# Fitting a nanobody to an aromatic patch on a DUF192 protein

How can a binder cover exposed aromatic rings while also accommodating the arginines and polar groups beside them? That was the problem posed by this site, made mostly of loops, on the DUF192 domain-containing protein of Haloarcula vallismortis. All structures and binding outcomes here were computed, and none was checked by experiment.

Target sequence: MTVTEERLVLQLPEERVVTEKAETFYEKLKGLRFRSSGKMFFDLGKVARTMVDTVFVYDDLYLYFLDEDMTVVERKCLPPNRFYTPETGYRFLLESFEDLNLEEGDEVNVELPGLSGFAVAQHG

Starting nanobody: EVQLVESGGGLVQPGGSLRLSCAASGRTSSILAVGWFRQAPGQEREFVALIIFTLGSTDYSDSAKGRFTISRDNAKNTVYLQMNSLKPEDTGVYFCAATLVGDDRGPYWGQGTQVTVSS

This is the structural model for those sequences.
Amino acid sequence: MTVTEERLVLQLPEERVVTEKAETFYEKLKGLRFRSSGKMFFDLGKVARTMVDTVFVYDDLYLYFLDEDMTVVERKCLPPNRFYTPETGYRFLLESFEDLNLEEGDEVNVELPGLSGFAVAQHG
Amino acid sequence: EVQLVESGGGLVQPGGSLRLSCAASGRTSSILAVGWFRQAPGQEREFVALIIFTLGSTDYSDSAKGRFTISRDNAKNTVYLQMNSLKPEDTGVYFCAATLVGDDRGPYWGQGTQVTVSS
């Protein structure tokens, strides 16, 4: 149910990744709890310094905090069962059990459906 | 380590109420959060309610909102799930799970208690 209809393709500086998207309040609260693999994308709807946590998360989790332009403003790796309030306000959060090698200042873009083969959107 | 024992399940008519208990023993001072989950035959275990001890915050699945209340009694090391307006689709085995501050091993699960809402 959540696999096909709640996915996004994100263009990172050097690769494309597929992530789940949390849309409902409940999906946003559940996130990646009870898991040890996968990626999840969150839209807070406004810029804030909202606290995040890894309660019931089963492995270290990489957190990429994005501003309204989807530029990385902070990154953090949290072990399970921790809380963290980012130092910088953010609007979007990308969580991943894998290190995506994003650094502050990197841009992330949502790819439109049907544009995946468009070479101009790629960059090295 | 933490051990959890659920109780309070049973047979109830639609519209009725039950209160489930999750009694914790062992390293209870380290508990970060407790959640309730349920599993109907042939289905995966699904989230029902969560309480985070350090924040006092709670949350519920869409199906539980407005009908179920999770609460904690610190003195008794017990978490409750008050279930009101029960429906046949609430039937299943209810499990509590806990995770500990600074412990990255998986959650500690209870053995479960059966709830049956018969029409």

Residues are numbered sequentially along each chain, without an antibody numbering scheme. Each candidate was made from, and compared with, the best design so far, called the template.

## L50E and D104S

The first candidate changed L to E at position 50 in CDR2 and D to S at position 104 in CDR3. The starting design had no reliable pose, so neither old residue had assignable contacts. The pair hurt predicted binding and was dropped. The candidate could not be placed reliably either, leaving the result unexplained.

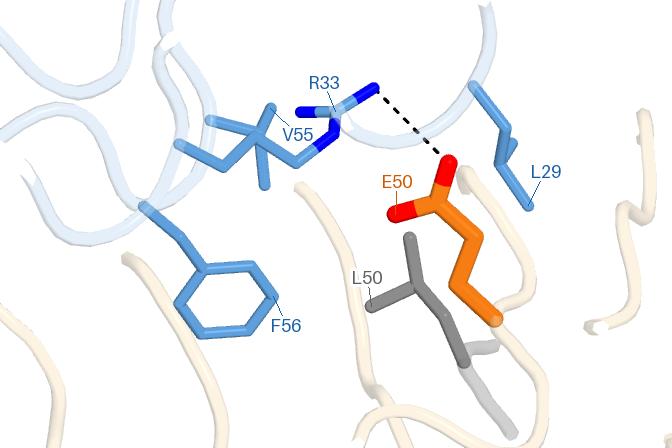
L50E near target L29, R33, V55 and F56, with the old side chain gray, the new one orange and target residues blue. Each close-up shows one of several predicted models, with close polar atoms joined by dashes; only those that persist from model to model count as bonds in the text.

## D59E

Next came D to E at position 59 in CDR2, whose contacts were likewise unknown. The modelled interaction gained greatly in strength, and this became the template. A credible pose emerged, with binder E59 resting against target L29 and forming a salt bridge to target R33. The extra methylene probably supplied both reach and nonpolar surface.

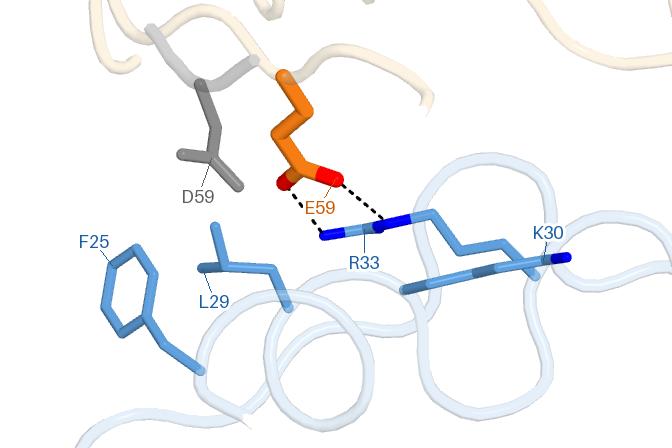
D59E with target F25, L29, K30 and R33.

## L55Q and E59K

This candidate combined L to Q at position 55 with E to K at position 59. Binder L55 had lain against target M51 and F83, and E59 against target L29 and R33. The prediction flagged a large affinity loss, so the template stayed. No dependable pose remained. Glutamine may have been too polar for its neighbors, or lysine repelled by the arginine; the effects could not be separated.

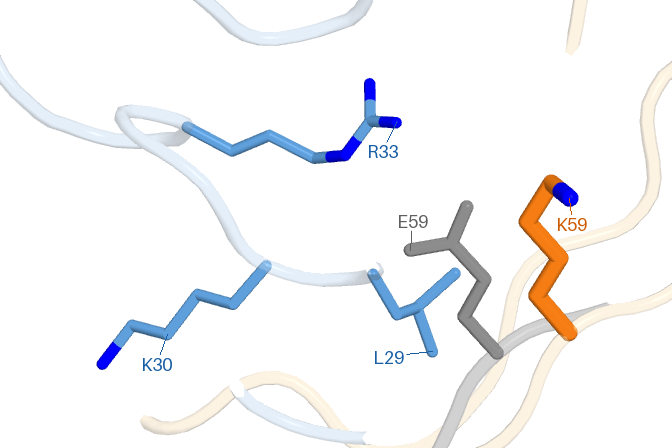
E59K with target L29, K30 and R33.

## L55F

L to F at position 55 altered the same contact with target M51 and F83. The modelled complex showed essentially unchanged binding, and leucine was retained. Phenylalanine kept both partners, while binder T54 gained contact with target F83. Either hydrophobic side chain apparently sufficed.

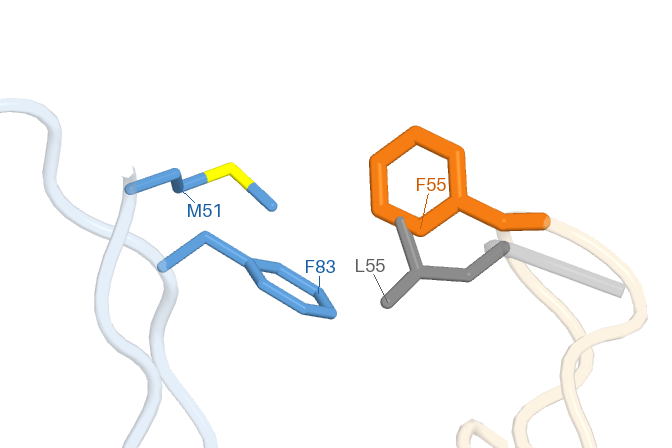
L55F with target M51 and F83.

## D103E and D104N

In CDR3, D to E at position 103 accompanied D to N at position 104. Binder D103 had made a backbone hydrogen bond to target N81, while D104 contacted target P80 and formed a salt bridge with R82. The pair neither helped nor hurt predicted binding and was set aside. The backbone bond and P80 contact persisted, and binder N104 hydrogen-bonded to target R82, suggesting that a neutral polar partner could serve there.

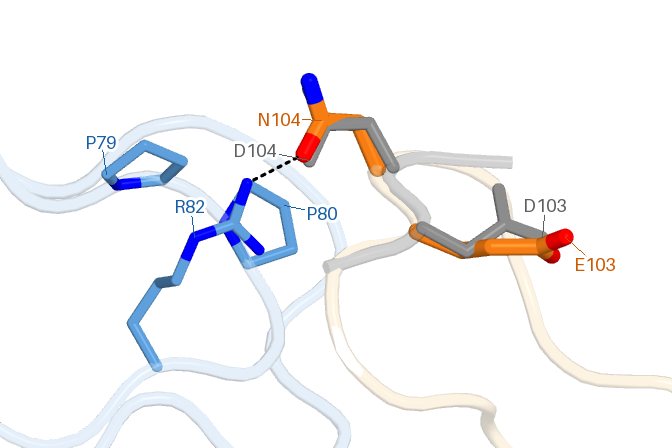
D103E and D104N with target P79, P80 and R82.

## G102E and D104N

G to E at position 102 was paired with D to N at position 104. Binder G102 had only grazed target N81 and R82, while D104 held its contacts with P80 and R82. The computed interaction gained strength, and both mutations entered the template. Binder E102 leaned on target R82 and made a backbone-to-backbone hydrogen bond with N81, whereas N104 merely brushed target P79, P80 and R82. Closer pairing of the loops may explain the gain, although G102E was never tested alone.

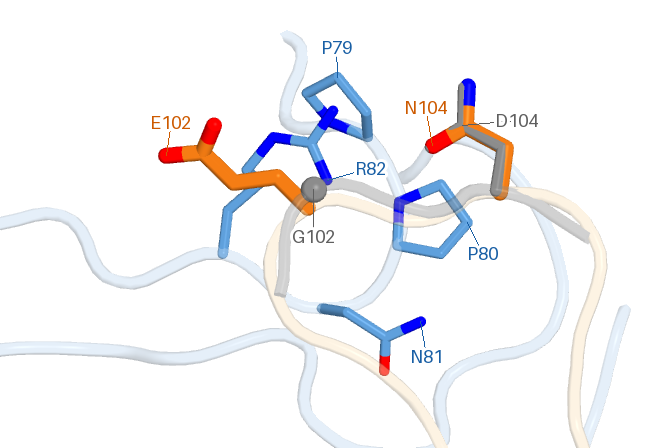
G102E and D104N with target P79, P80, N81 and R82.

## L55S and E59K

Here L to S at position 55 joined E to K at position 59. The old residues had contacted target M51 and F83, and L29 and R33, respectively. A large drop in affinity was predicted, and neither mutation was kept. The pose became uncertain. Lost hydrophobic cover and a positive charge near target R33 were again plausible, inseparable causes.

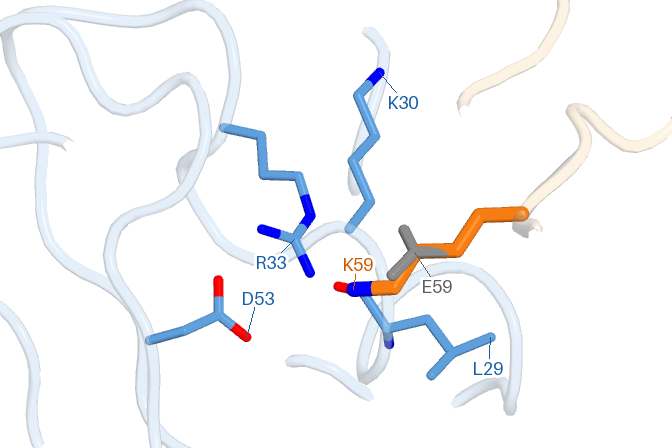
E59K laid onto the template's pose, with target L29, K30, R33 and D53.

## V101N

V to N at position 101 replaced a CDR3 residue with no consistent target contact. Modelled binding stayed about level, so valine remained. Asparagine found no lasting partner either, which probably explains the indifference.

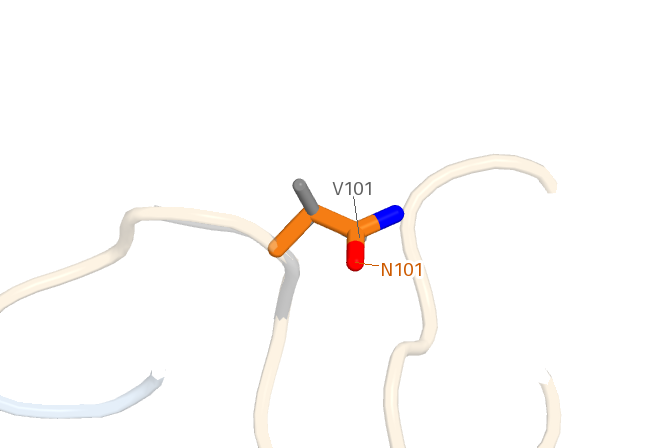
V101N, with no target residue close enough to draw.

## G35D and L100M

G to D at position 35 in CDR1 came with L to M at position 100 in CDR3. The old residues had lightly touched target F56 and N81, respectively. Together the mutations severely hurt predicted binding and were discarded. No trustworthy pose was found. Burying a carboxylate beside an aromatic ring could be costly, though methionine may also have contributed.

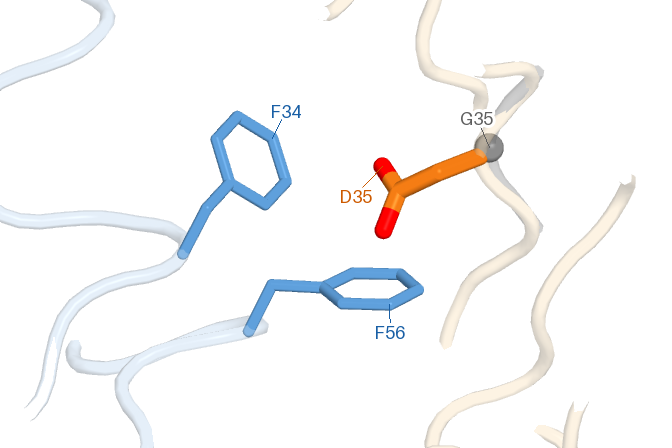
G35D laid onto the template's pose, with target F34 and F56.

## T99W

T to W at position 99 changed a residue that fitted against target F56 and N81 and hydrogen-bonded to the latter. The modelled interaction lost much of its strength, and threonine stayed. The candidate had no well-defined pose. Tryptophan likely crowded a snug space while removing a useful hydroxyl.

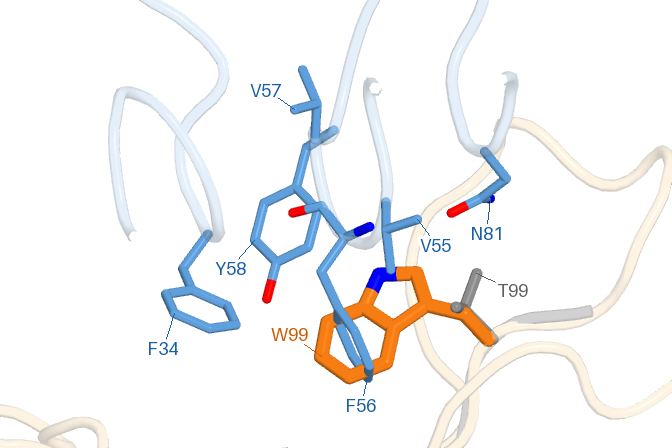
T99W laid onto the template's pose, with target F34, V55, F56, V57, Y58 and N81.

## G35M and A98G

G to M at position 35 was combined with A to G at position 98. Both old residues had skimmed target F56. The prediction pointed to an affinity loss, leaving the template in place. Binder M35 contacted target F34 and F56, while G98 grazed F56 and Y58.

Elsewhere, binder F47 traded target F34 for L29, binder I52 reached target F83, and binder T99 hydrogen-bonded to target Y58. Binder A33 and L50 lost target F56 and R33, respectively. Methionine's bulk or glycine's flexibility may have shifted the fit.

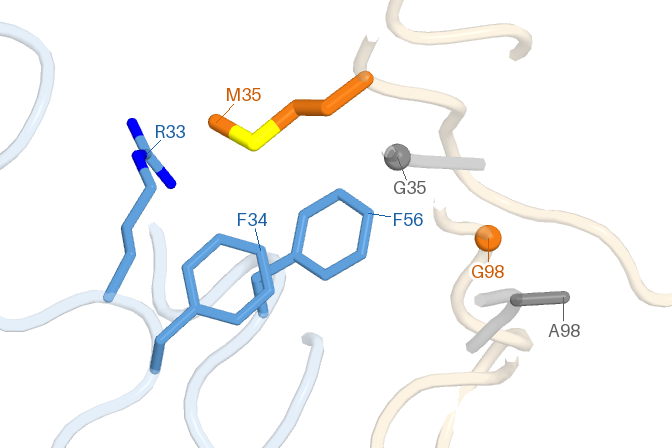
G35M and A98G with target R33, F34 and F56.

## G35A and E59I

This candidate carried G to A at position 35 and E to I at position 59. Binder G35 had skimmed target F56, and E59 had contacted target L29 and paired with R33. The complex showed improved predicted binding and became the template.

Binder A35 nestled against target F34 and F56, and I59 against target Y26 and L29. The salt bridge disappeared, as did contacts of binder L50 with target R33 and binder D62 with target Y26. Better nonpolar packing seemingly outweighed these losses, though neither mutation could be credited alone.

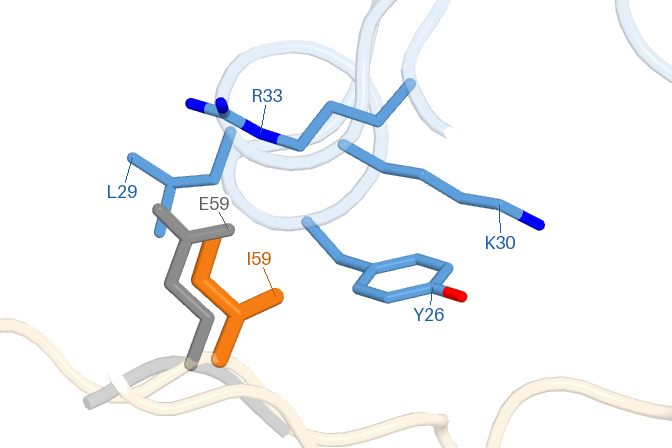
E59I with target Y26, L29, K30 and R33.

## I59L and D103R

I to L at position 59 accompanied D to R at position 103. Binder I59 had covered target Y26 and L29, and D103 had its backbone bond to target N81. The pair made little difference to predicted binding and was not adopted. Leucine kept both partners and added target K30. Arginine preserved the backbone bond, which probably depended little on the side chain.

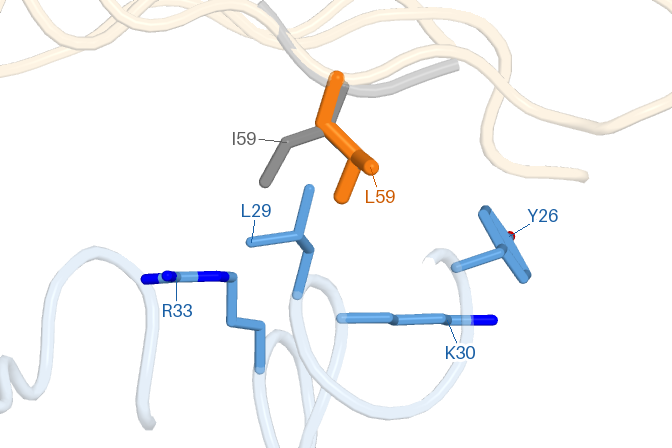
I59L with target Y26, L29, K30 and R33.

## V101N

V to N at position 101 was tried on the current template, where valine lightly touched target N81. The computed interaction kept roughly the same strength, and valine stayed. Asparagine made the same glancing contact, consistent with a peripheral position.

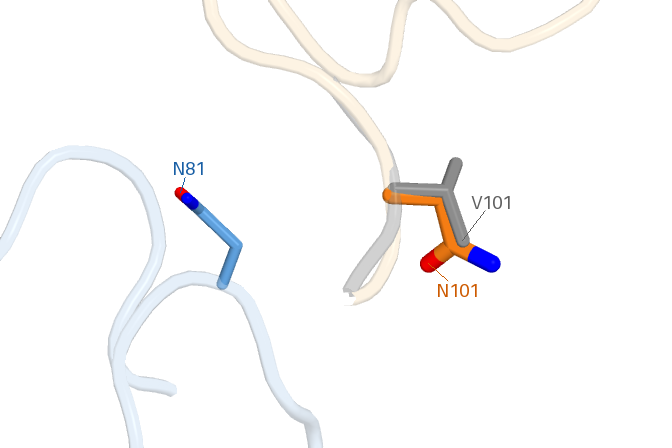
V101N with target N81.

## L50H

L to H at position 50 replaced a residue lying against target F56. A steep affinity loss was predicted, and leucine was kept. Histidine contacted target F34 instead. Its flat, polar ring was probably a poor substitute for leucine's nonpolar cover of F56.

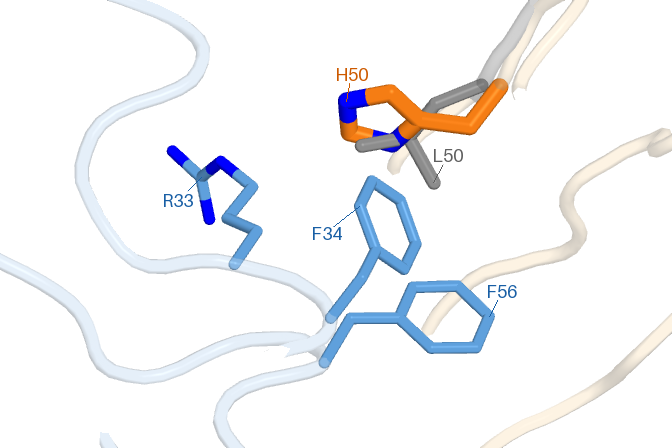
L50H with target R33, F34 and F56.

## What this target wants

The best design carried G35A, D59I, G102E and D104N. It had a confidently modelled interface and far better predicted binding than the start.

Final nanobody: EVQLVESGGGLVQPGGSLRLSCAASGRTSSILAVAWFRQAPGQEREFVALIIFTLGSTIYSDSAKGRFTISRDNAKNTVYLQMNSLKPEDTGVYFCAATLVEDNRGPYWGQGTQVTVSS

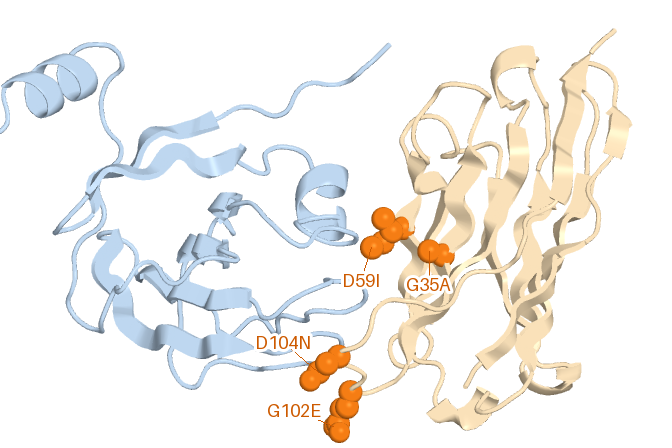
The whole final complex, with the target pale blue, the binder pale orange and side chains differing from the start as orange spheres.

The predictions favored closely fitted nonpolar cover for the target's rings. Target F56 was surrounded by binder A33, A35, L50, A97, T99 and P107, while target F34 met binder A35 and framework residues F37 and F47. Binder L32 and I52 covered target V55. Alanine suited position 35, leucine position 50 and threonine position 99. Position 55 accepted leucine or phenylalanine against target M51 and F83, and position 59 isoleucine or leucine against target Y26 and L29.

At target N81 and R82, the models favored hydrogen bonds, made in the final design by the backbone at binder positions 102 and 103 and by T99 and N104. Positions 101 and 103 tolerated the substitutions tried.

The predictions argued most directly against tryptophan at binder position 99 and histidine at 50. On evidence from paired mutations only, they also discouraged aspartate or methionine at 35, glutamate at 50, polar residues at 55 and lysine at 59.